# Recognition of a NifU family protein by a helical minibinder

The target was a SUF system NifU family Fe-S cluster assembly protein from the Microgenomates group.

Target sequence: MLDRVYKDFLLDHYRNPRNNGHLKKKTHSASLYNAMCGDRIHLEILLSDDTVQDASFTGEGCVISTASASLLTSFIKNKKISELNNLTRKSMIDLVGIEVSPGRIKCLLLPYEALKKALE

Starting minibinder, 72 residues: MSRLEEELLEMARSMPPSLKAEFEEVVREFFRRGGGGEEEFERILRRRMGAEFERHREFFEYFLRRLRRLRR

This is the structural model for those sequences.
């Protein structure tokens, strides 16, 4: 019953991705492509007064990259840019919370790398 | 060990590594205090997790909804 709750939570983010689409207003965006598996993401952010007012993504991705994008875009809303700058690869792995093979780590990190690029 | 306690500790094994040990402590504290309702679990969870609750808020709210349904 409860032993699969975290897995079910991640599958929900894959099947019902939050923030999937385009913003009406945006200040930052980036697109990235994972050449290893063909996954791609386009990330959009509305940053105002050093705070994330809105975020969205589109793209084509596997379960891991899609769930990661859904979690990341939900996480960063209402965060200060200083909190975003403190995000690390380790914090992104912890946010998604699954053990992934070395071959899948790039899928997990694709949205994080897009966020870093968008804020450059 | 009760069935609920076993299920919660099993769930901890699938949680993010940074949360696992502290979540196990939440479960152990809850049952040491004699269990109770989901409101007491939530209070212990928020207290022990601190900033990690906010970092994983969507998950913890999802989990607490599931816990409330199970306890109805």
């Amino acid at each position: 019953m409860l032993d699969r709750v975290y897995k079910d939570f991640l599958l929900d983010h894959y099947r019902n991705p939050r923030n999937n689409g385009h913003l009406k207003k945006k200040t930052h965006s980036a697109s990235l492509y994972n050449a290893m598996c063909g996954d791609r993401i386009h990330l959009e952010i509305l940053l105002s007064d050093d705070t994330v007012q809105d975020a969205s993504f589109t793209g084509e991705g596997c379960v891991i990259s899609t769930a990661s994008a859904s979690l990341l875009t939900s996480f960063i809303k209402n965060k200060k840019i200083s909190e975003l700058n403190n995000l690390t690869r380790k914090s992104m792995i912890d946010l998604v919370g699954i053990e992934v093979s070395p071959g899948r780590i790039k899928c997990l990190l694709l949205p994080y790398e897009a966020l870093k690029k968008a804020l450059e | 060990m009760s069935r609920l306690e076993e299920e919660l500790l099993e769930m901890a094994r699938s949680m993010p590594p940074s949360l696992k040990a502290e979540f196990e402590e939440v479960v152990r504290e809850f049952f040491r205090r004699g269990g109770g309702g989901e409101e007491e679990f939530e209070r212990i969870l928020r207290r022990r997790m601190g900033a990690e609750f906010e970092r994983h808020r969507e998950f913890f709210e999802y989990f607490l909804r599931r816990l409330r349904r199970l306890r109805r």

All structures and effects on binding were computed, and none was tested by experiment.

## Binder helices 1 and 4 against the target's N-terminal region

Step 1 changed binder glutamate 10 to lysine, phenylalanine 59 to methionine and tyrosine 62 to leucine. Glu10 had touched target Asp3, Phe59 target Tyr6 and Phe9, and Tyr62 target Val5 and Phe9. The mutations were predicted to make a much looser binder than the parent, meaning the best design so far. No reliable complex emerged. Removing both rings from an aromatic patch was a plausible cause, though the charge reversal may also have contributed.

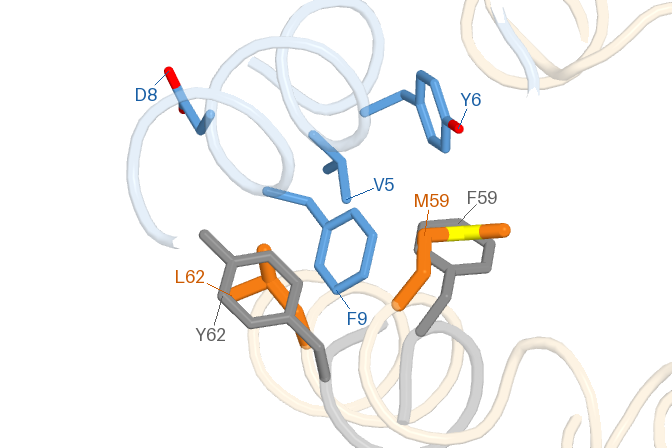
Phenylalanine 59 to methionine and tyrosine 62 to leucine, with old side chains gray, new ones orange, and target Val5, Tyr6, Asp8 and Phe9 blue. Only one of the repeated predictions is pictured each time, with dashes for its possible hydrogen bonds; the description keeps to bonds found in a majority of the models.

Step 2 changed binder methionine 11, which lay against target Leu2, Asp3 and Val5, to phenylalanine. The model classed this variant as affinity-lowering. The ring reached Leu2 and Val5, but both it and binder Glu10 lost contact with Asp3, suggesting that a rigid ring fitted less easily than a flexible chain.

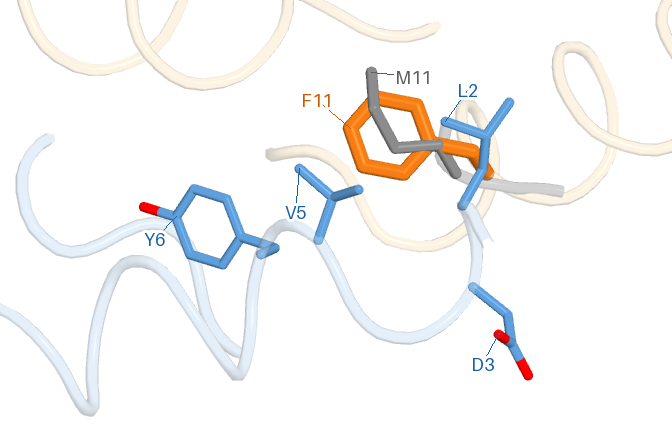
Methionine 11 to phenylalanine, with target Leu2, Asp3, Val5 and Tyr6.

Step 3 combined leucine 4 to isoleucine, proline 16 to asparagine and tyrosine 62 to phenylalanine. Binder Leu4 had grazed target Leu2, Pro16 had rested on target Tyr6 and Gly97, and Tyr62 on target Val5 and Phe9. Predicted binding worsened sharply. The binder could not be placed with confidence, leaving the cause unresolved.

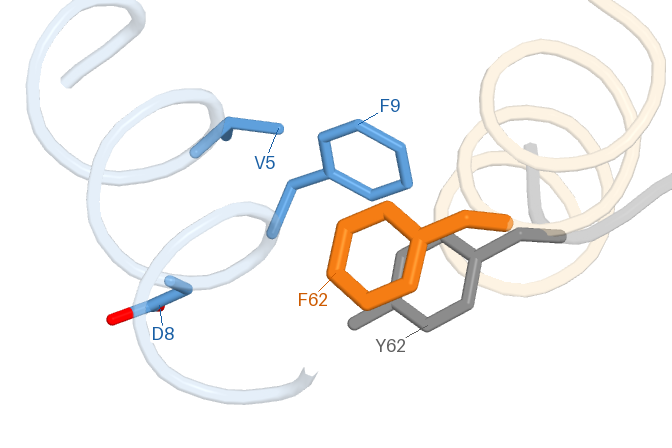
Tyrosine 62 to phenylalanine, with target Val5, Asp8 and Phe9.

## Around target Leu2

Step 4 changed binder glutamate 7, which touched target Leu2, to alanine. The binder was expected to be neither tighter nor looser, and the parent was retained. Alanine still reached Leu2, and binder Phe59 gained contact with target Val5, so the carboxylate seemed dispensable in this background.

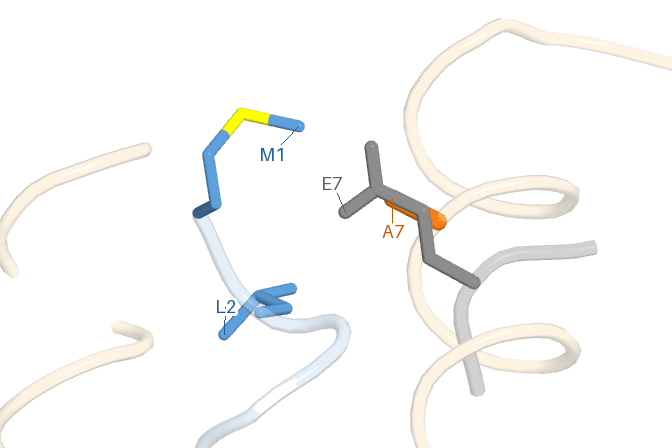
Glutamate 7 to alanine, with target Met1 and Leu2.

Step 5 changed binder leucine 70, another neighbor of target Leu2, to alanine. This variant was computed to be affinity-enhancing and became the parent. Ala70 still touched Leu2, while binder Met11 no longer did. Binder Glu7 gained a hydrogen bond to the Leu2 backbone, and binder Met15 met target Tyr6. The benefit may have come from this resettling of the target's N-terminus.

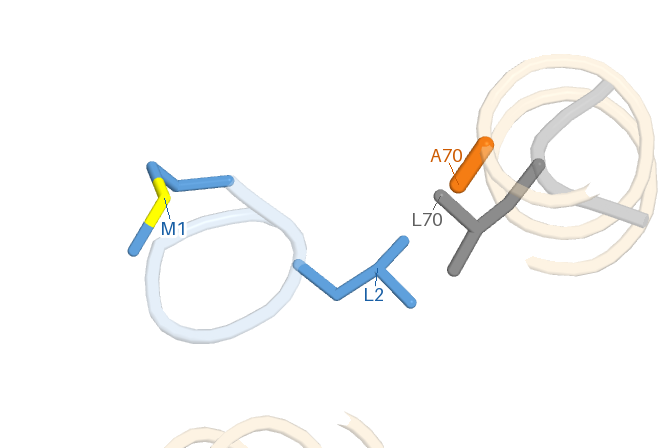
Leucine 70 to alanine, with target Met1 and Leu2.

## The surface around target Phe9

Step 6 changed proline 16 to asparagine, glutamate 52 to lysine and glutamate 58 to methionine. Binder Pro16 had touched target Tyr6, Asp94 and Gly97, while Glu52 had no steady partner. Glu58 had lain against target Phe9, with a hydrogen bond to target His13 and a salt bridge to target Arg18. Predicted binding held, and the parent stayed. Met58 traded the polar links for packing against target Leu71, Ser74 and Phe75, while binder Asn16 and His56 gained hydrogen bonds to target Asp94. Gains and losses may have cancelled.

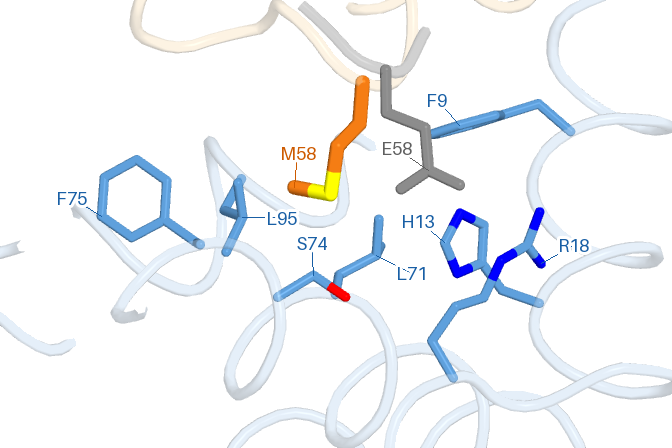
Glutamate 58 to methionine, with target Phe9, His13, Arg18, Leu71, Ser74 and Phe75.

Step 7 changed binder tyrosine 62, which covered target Val5 and Phe9, to alanine. The prediction was a much looser binder, with no dependable bound arrangement. A methyl group probably could not replace the ring's broad hydrophobic contact.

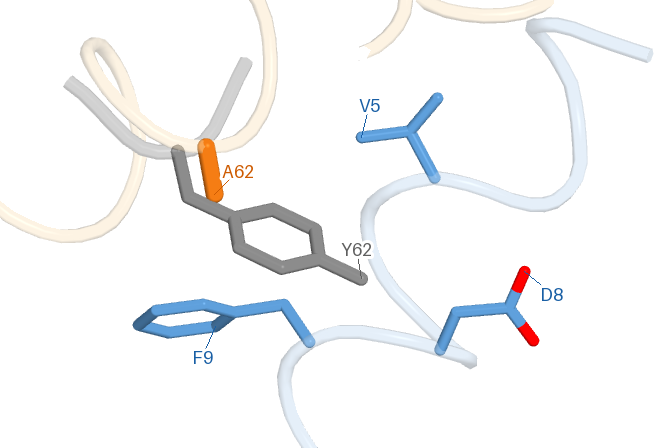
Tyrosine 62 to alanine, with target Val5, Asp8 and Phe9.

Step 8 changed the same tyrosine 62 to phenylalanine. The variant was modelled as affinity-lowering, though less severely than alanine. The ring kept target Val5 and Phe9 and also touched target Asp8, but contacts elsewhere lapsed, including the hydrogen bond from binder Glu7. The hydroxyl appeared to matter, although no direct bond explained why.

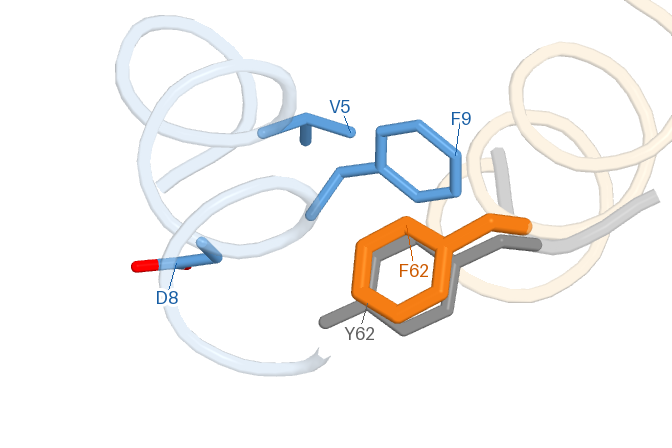
Tyrosine 62 to phenylalanine, with target Val5, Asp8 and Phe9.

## The interface edges and binder helix 4

Step 9 changed glutamate 7 to aspartate and serine 18 to arginine. Binder Glu7 had touched target Met1 and bonded to the target Leu2 backbone, while Ser18 had hydrogen-bonded to target Asp94. Computed binding worsened greatly. The shorter Asp7 only brushed the target's N-terminus. The new arginine formed a salt bridge with Asp94 but lay near target Lys90, so lost reach, charge repulsion or both could have been responsible.

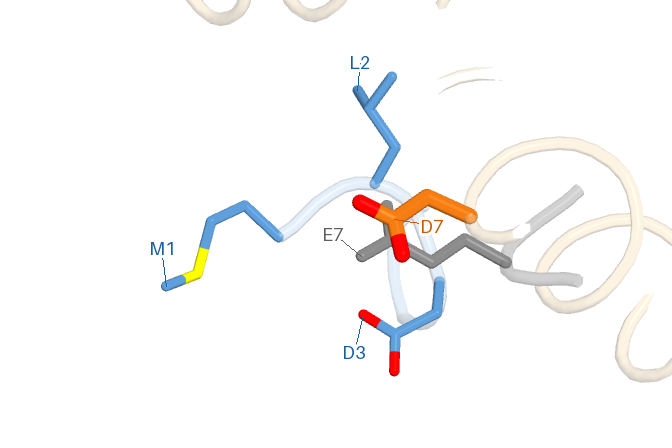
Glutamate 7 to aspartate, with target Met1, Leu2 and Asp3.

Step 10 changed phenylalanine 59 to tyrosine and phenylalanine 63 to leucine. The first ring had contacted target Tyr6 and Phe9, the second target Val5. The pair was predicted to make the binder far looser. Without a trustworthy complex, a badly buried hydroxyl and lost packing both remained conjectures.

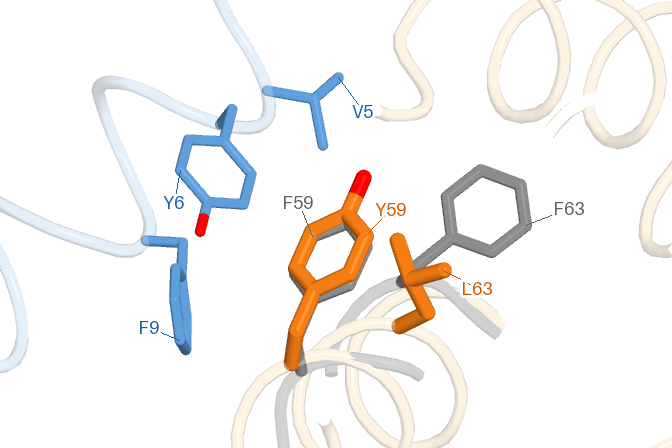
Phenylalanine 59 to tyrosine and phenylalanine 63 to leucine, with target Val5, Tyr6 and Phe9.

Step 11 changed histidine 56, which touched target Leu95, to asparagine, and returned alanine 70, beside target Leu2, to leucine. The model marked this variant as strongly affinity-lowering. Asn56 made no lasting contact. Leu70 still met Leu2, but the contacts gained in step 5 disappeared, so both mutations may have carried a cost.

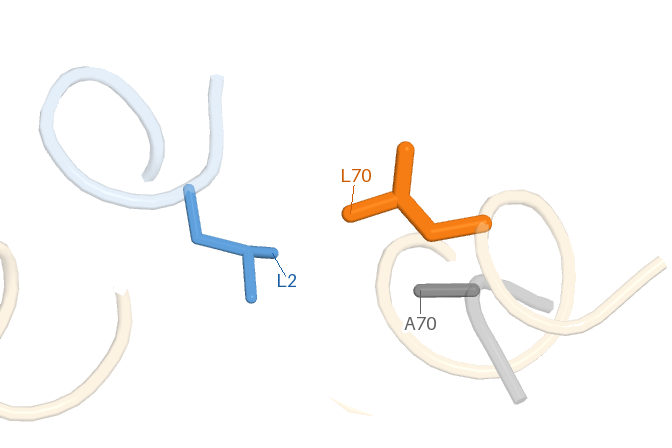
Alanine 70 to leucine, with target Leu2.

Step 12 changed glutamate 52 to lysine and phenylalanine 53 to tyrosine, at binder positions without steady target contact. Predicted binding improved, and both mutations joined Ala70 in the parent. Neither new residue engaged the target, so the contacts did not explain the gain. An effect on overall charge or on the binder's own fold was possible.

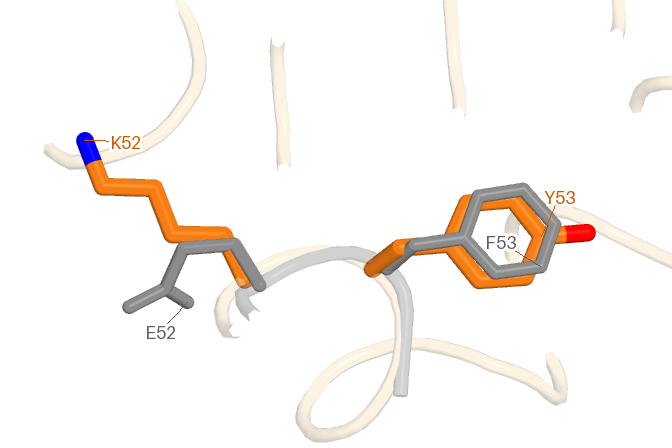
Glutamate 52 to lysine and phenylalanine 53 to tyrosine, with no target residue near enough to draw.

## The binder loop and the contacts around target Val5 and Tyr6

Step 13 changed proline 16 alone to asparagine. The proline had nestled against target Tyr6, Asp94 and Gly97. The result was a predicted looser binder. Asn16 made a backbone hydrogen bond with Gly97 but left the other two residues, and binder Ser18 lost its backbone bond to Asp94. Proline probably supplied both packing surface and a restrained loop shape, a loss that the accompanying mutations may have masked in step 6.

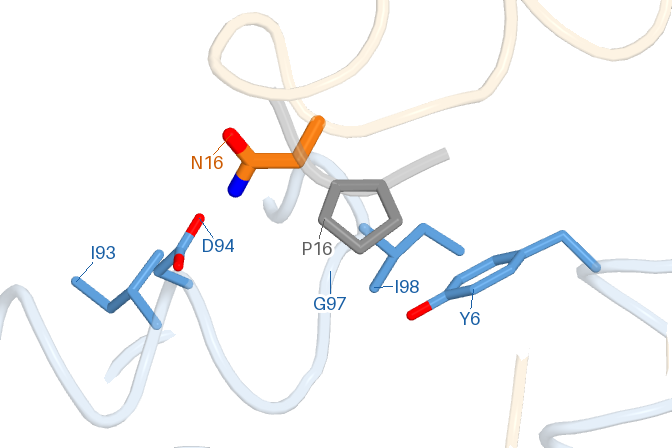
Proline 16 to asparagine, with target Tyr6, Ile93, Asp94, Gly97 and Ile98.

Step 14 changed methionine 11, now touching target Asp3 and Val5, to phenylalanine. In this parent the variant was computed to be strongly affinity-lowering. As in step 2, the ring lay on target Leu2 and Val5 at the expense of contacts with Asp3. Binder Glu7 also lost its hydrogen bond, suggesting that the ring disturbed the target's N-terminal loop.

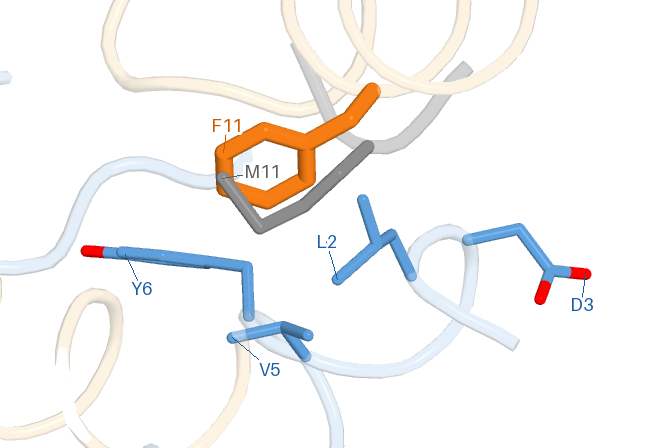
Methionine 11 to phenylalanine, with target Leu2, Asp3, Val5 and Tyr6.

Step 15 changed phenylalanine 59 to alanine and tyrosine 62 to phenylalanine. Both binder rings had touched target Val5 and Phe9, and Phe59 also target Tyr6. Modelled binding worsened markedly. Ala59 reached only Phe9, while Phe62 kept its neighbors and added target Asp8. The decline exceeded that in step 8, hinting that losing Phe59 added its own cost, although the parents differed.

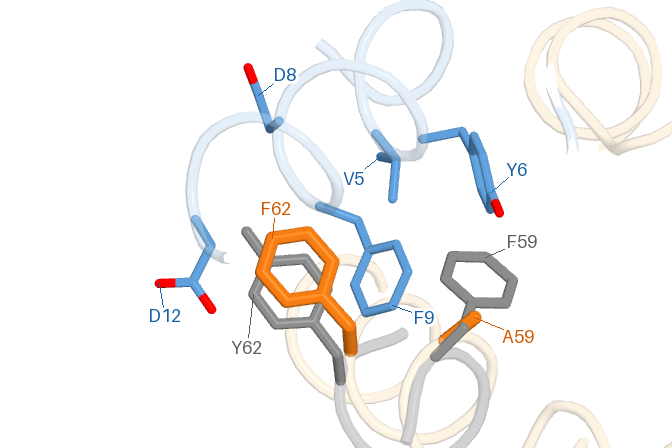
Phenylalanine 59 to alanine and tyrosine 62 to phenylalanine, with target Val5, Tyr6, Asp8 and Phe9.

## From the target's N-terminus to Leu95 and Gly97

Step 16 changed alanine 70, still against target Leu2, to serine. The binder was predicted to be neither tighter nor looser, so alanine stayed. Serine preserved the contact, and its hydroxyl seemed tolerated without finding a partner on the target.

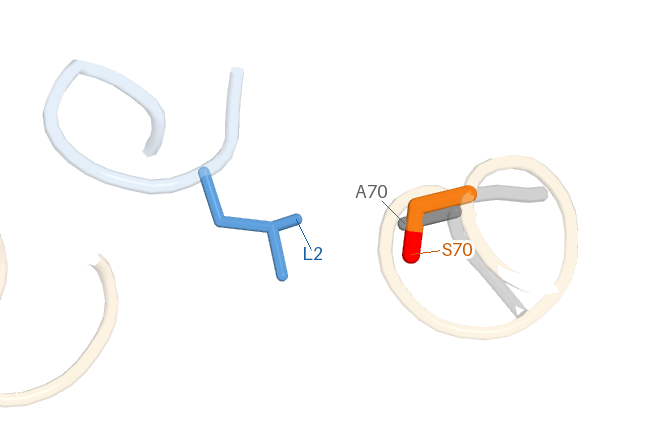
Alanine 70 to serine, with target Leu2.

Step 17 combined glutamate 58 to methionine, phenylalanine 59 to alanine and tyrosine 62 to phenylalanine. Binder Glu58 had engaged target Phe9, His13 and Arg18, and the rings had together covered target Val5, Tyr6 and Phe9. The prediction classed the variant as strongly affinity-lowering. Met58 again reached target Leu71, Ser74 and Phe75, but neither Ala59 nor Phe62 touched Val5. Packing at the edge apparently could not compensate for a depleted center.

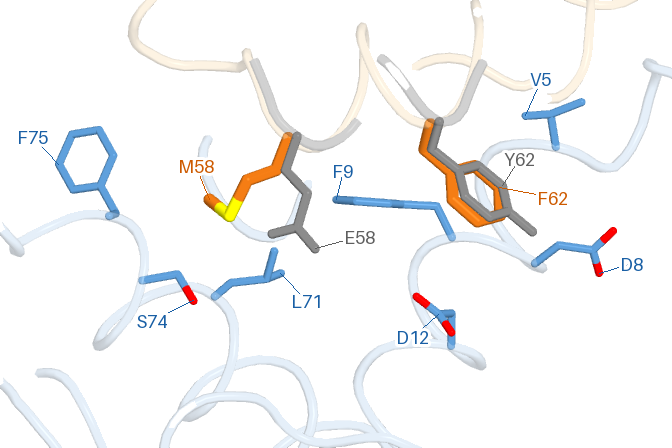
Glutamate 58 to methionine and tyrosine 62 to phenylalanine, with target Val5, Asp8, Phe9, Leu71, Ser74 and Phe75.

Step 18 changed methionine 11 to asparagine, histidine 56 to arginine and alanine 70 to tyrosine. Binder Met11 had touched target Asp3 and Val5, His56 target Leu95, and Ala70 target Leu2. Predicted binding improved, and all three mutations entered the parent. Asn11 hydrogen-bonded to the target backbone at Val5 and Tyr6, and its own backbone paired with that of Asp3. Arg56 bonded to target Tyr6 and the Leu95 backbone. Tyr70 lay against Leu2, suggesting that this position did not simply require a small residue. The added hydrogen bonds offered a likely explanation, but no mutation could be credited alone.

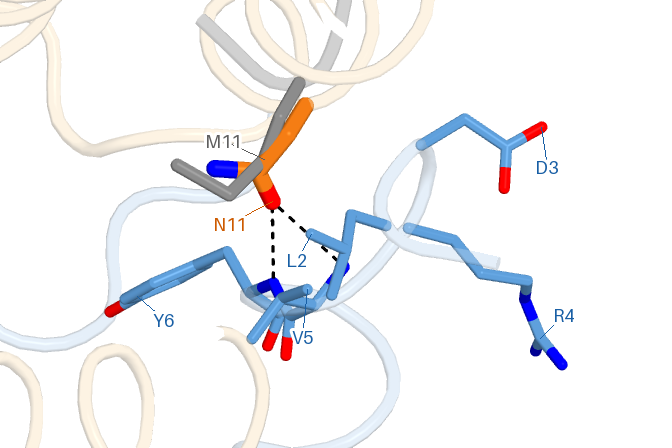
Methionine 11 to asparagine, with target Leu2, Asp3, Arg4, Val5 and Tyr6.

Step 19 changed proline 16 to asparagine and tyrosine 62 to phenylalanine. The proline had contacted target Tyr6, Asp94 and Gly97, and the tyrosine target Val5, Asp8 and Phe9. The mutations were expected to make a far looser binder. Phe62 kept the same neighbors, and Asn16 bonded to the target backbone at Ile93 and Gly97. However, binder Ser18 lost its bonds to Asp94, and binder Arg56 its bond to Tyr6. A rearranged loop may have compounded the loss of the hydroxyl.

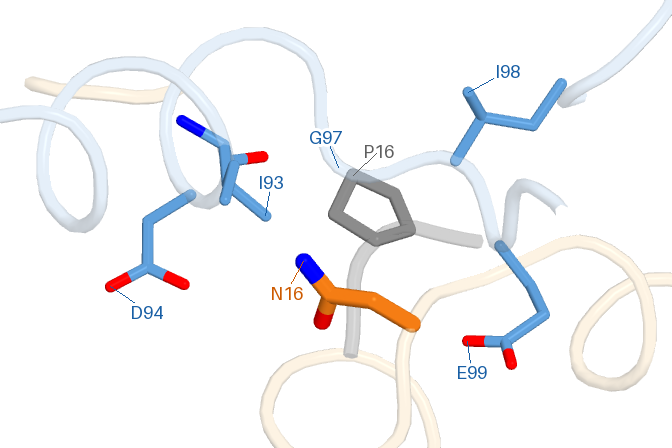
Proline 16 to asparagine, with the parent overlaid on the new pose beside target Ile93, Asp94, Gly97, Ile98 and Glu99.

## The whole interface

The best design came from step 18. It differed from the start by Asn11, Lys52, Tyr53, Arg56 and Tyr70, and was predicted to bind far better, through a confidently modelled interface.

Final sequence: MSRLEEELLENARSMPPSLKAEFEEVVREFFRRGGGGEEEFERILRRRMGAKYERRREFFEYFLRRLRRYRR

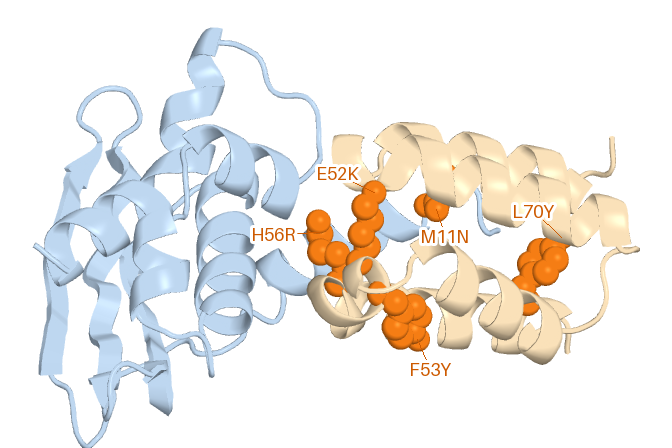
The final complex, with the target pale blue, the binder pale orange and side chains differing from the start as orange spheres.

The predictions favored an aromatic center, with binder Phe59, Tyr62 and Phe63 covering target Val5, Tyr6 and Phe9. The evidence was clearest for Tyr62, since the other two were changed only in combinations. In the binder's loop they favored Pro16, with nearby Ser18 bonding to target Asp94. Binder Glu58 and Arg66 supplied salt bridges to target Arg18 and Asp8, although methionine at 58 was tolerated in one combination.

Around that center, the predictions favored side chains able to bond to the target's backbone, notably Asn11 and Arg56, introduced together with Tyr70. Binder Glu7 also made such a bond, though alanine served about equally in the starting design. Position 70 accepted alanine, serine or, in combination, tyrosine, and Lys52 with Tyr53 helped for no evident reason. The models argued against phenylalanine at 11, leucine at 70, asparagine at 16, aspartate at 7 paired with arginine at 18, and any of the tested ways of trimming the central rings, even the removal of the Tyr62 hydroxyl.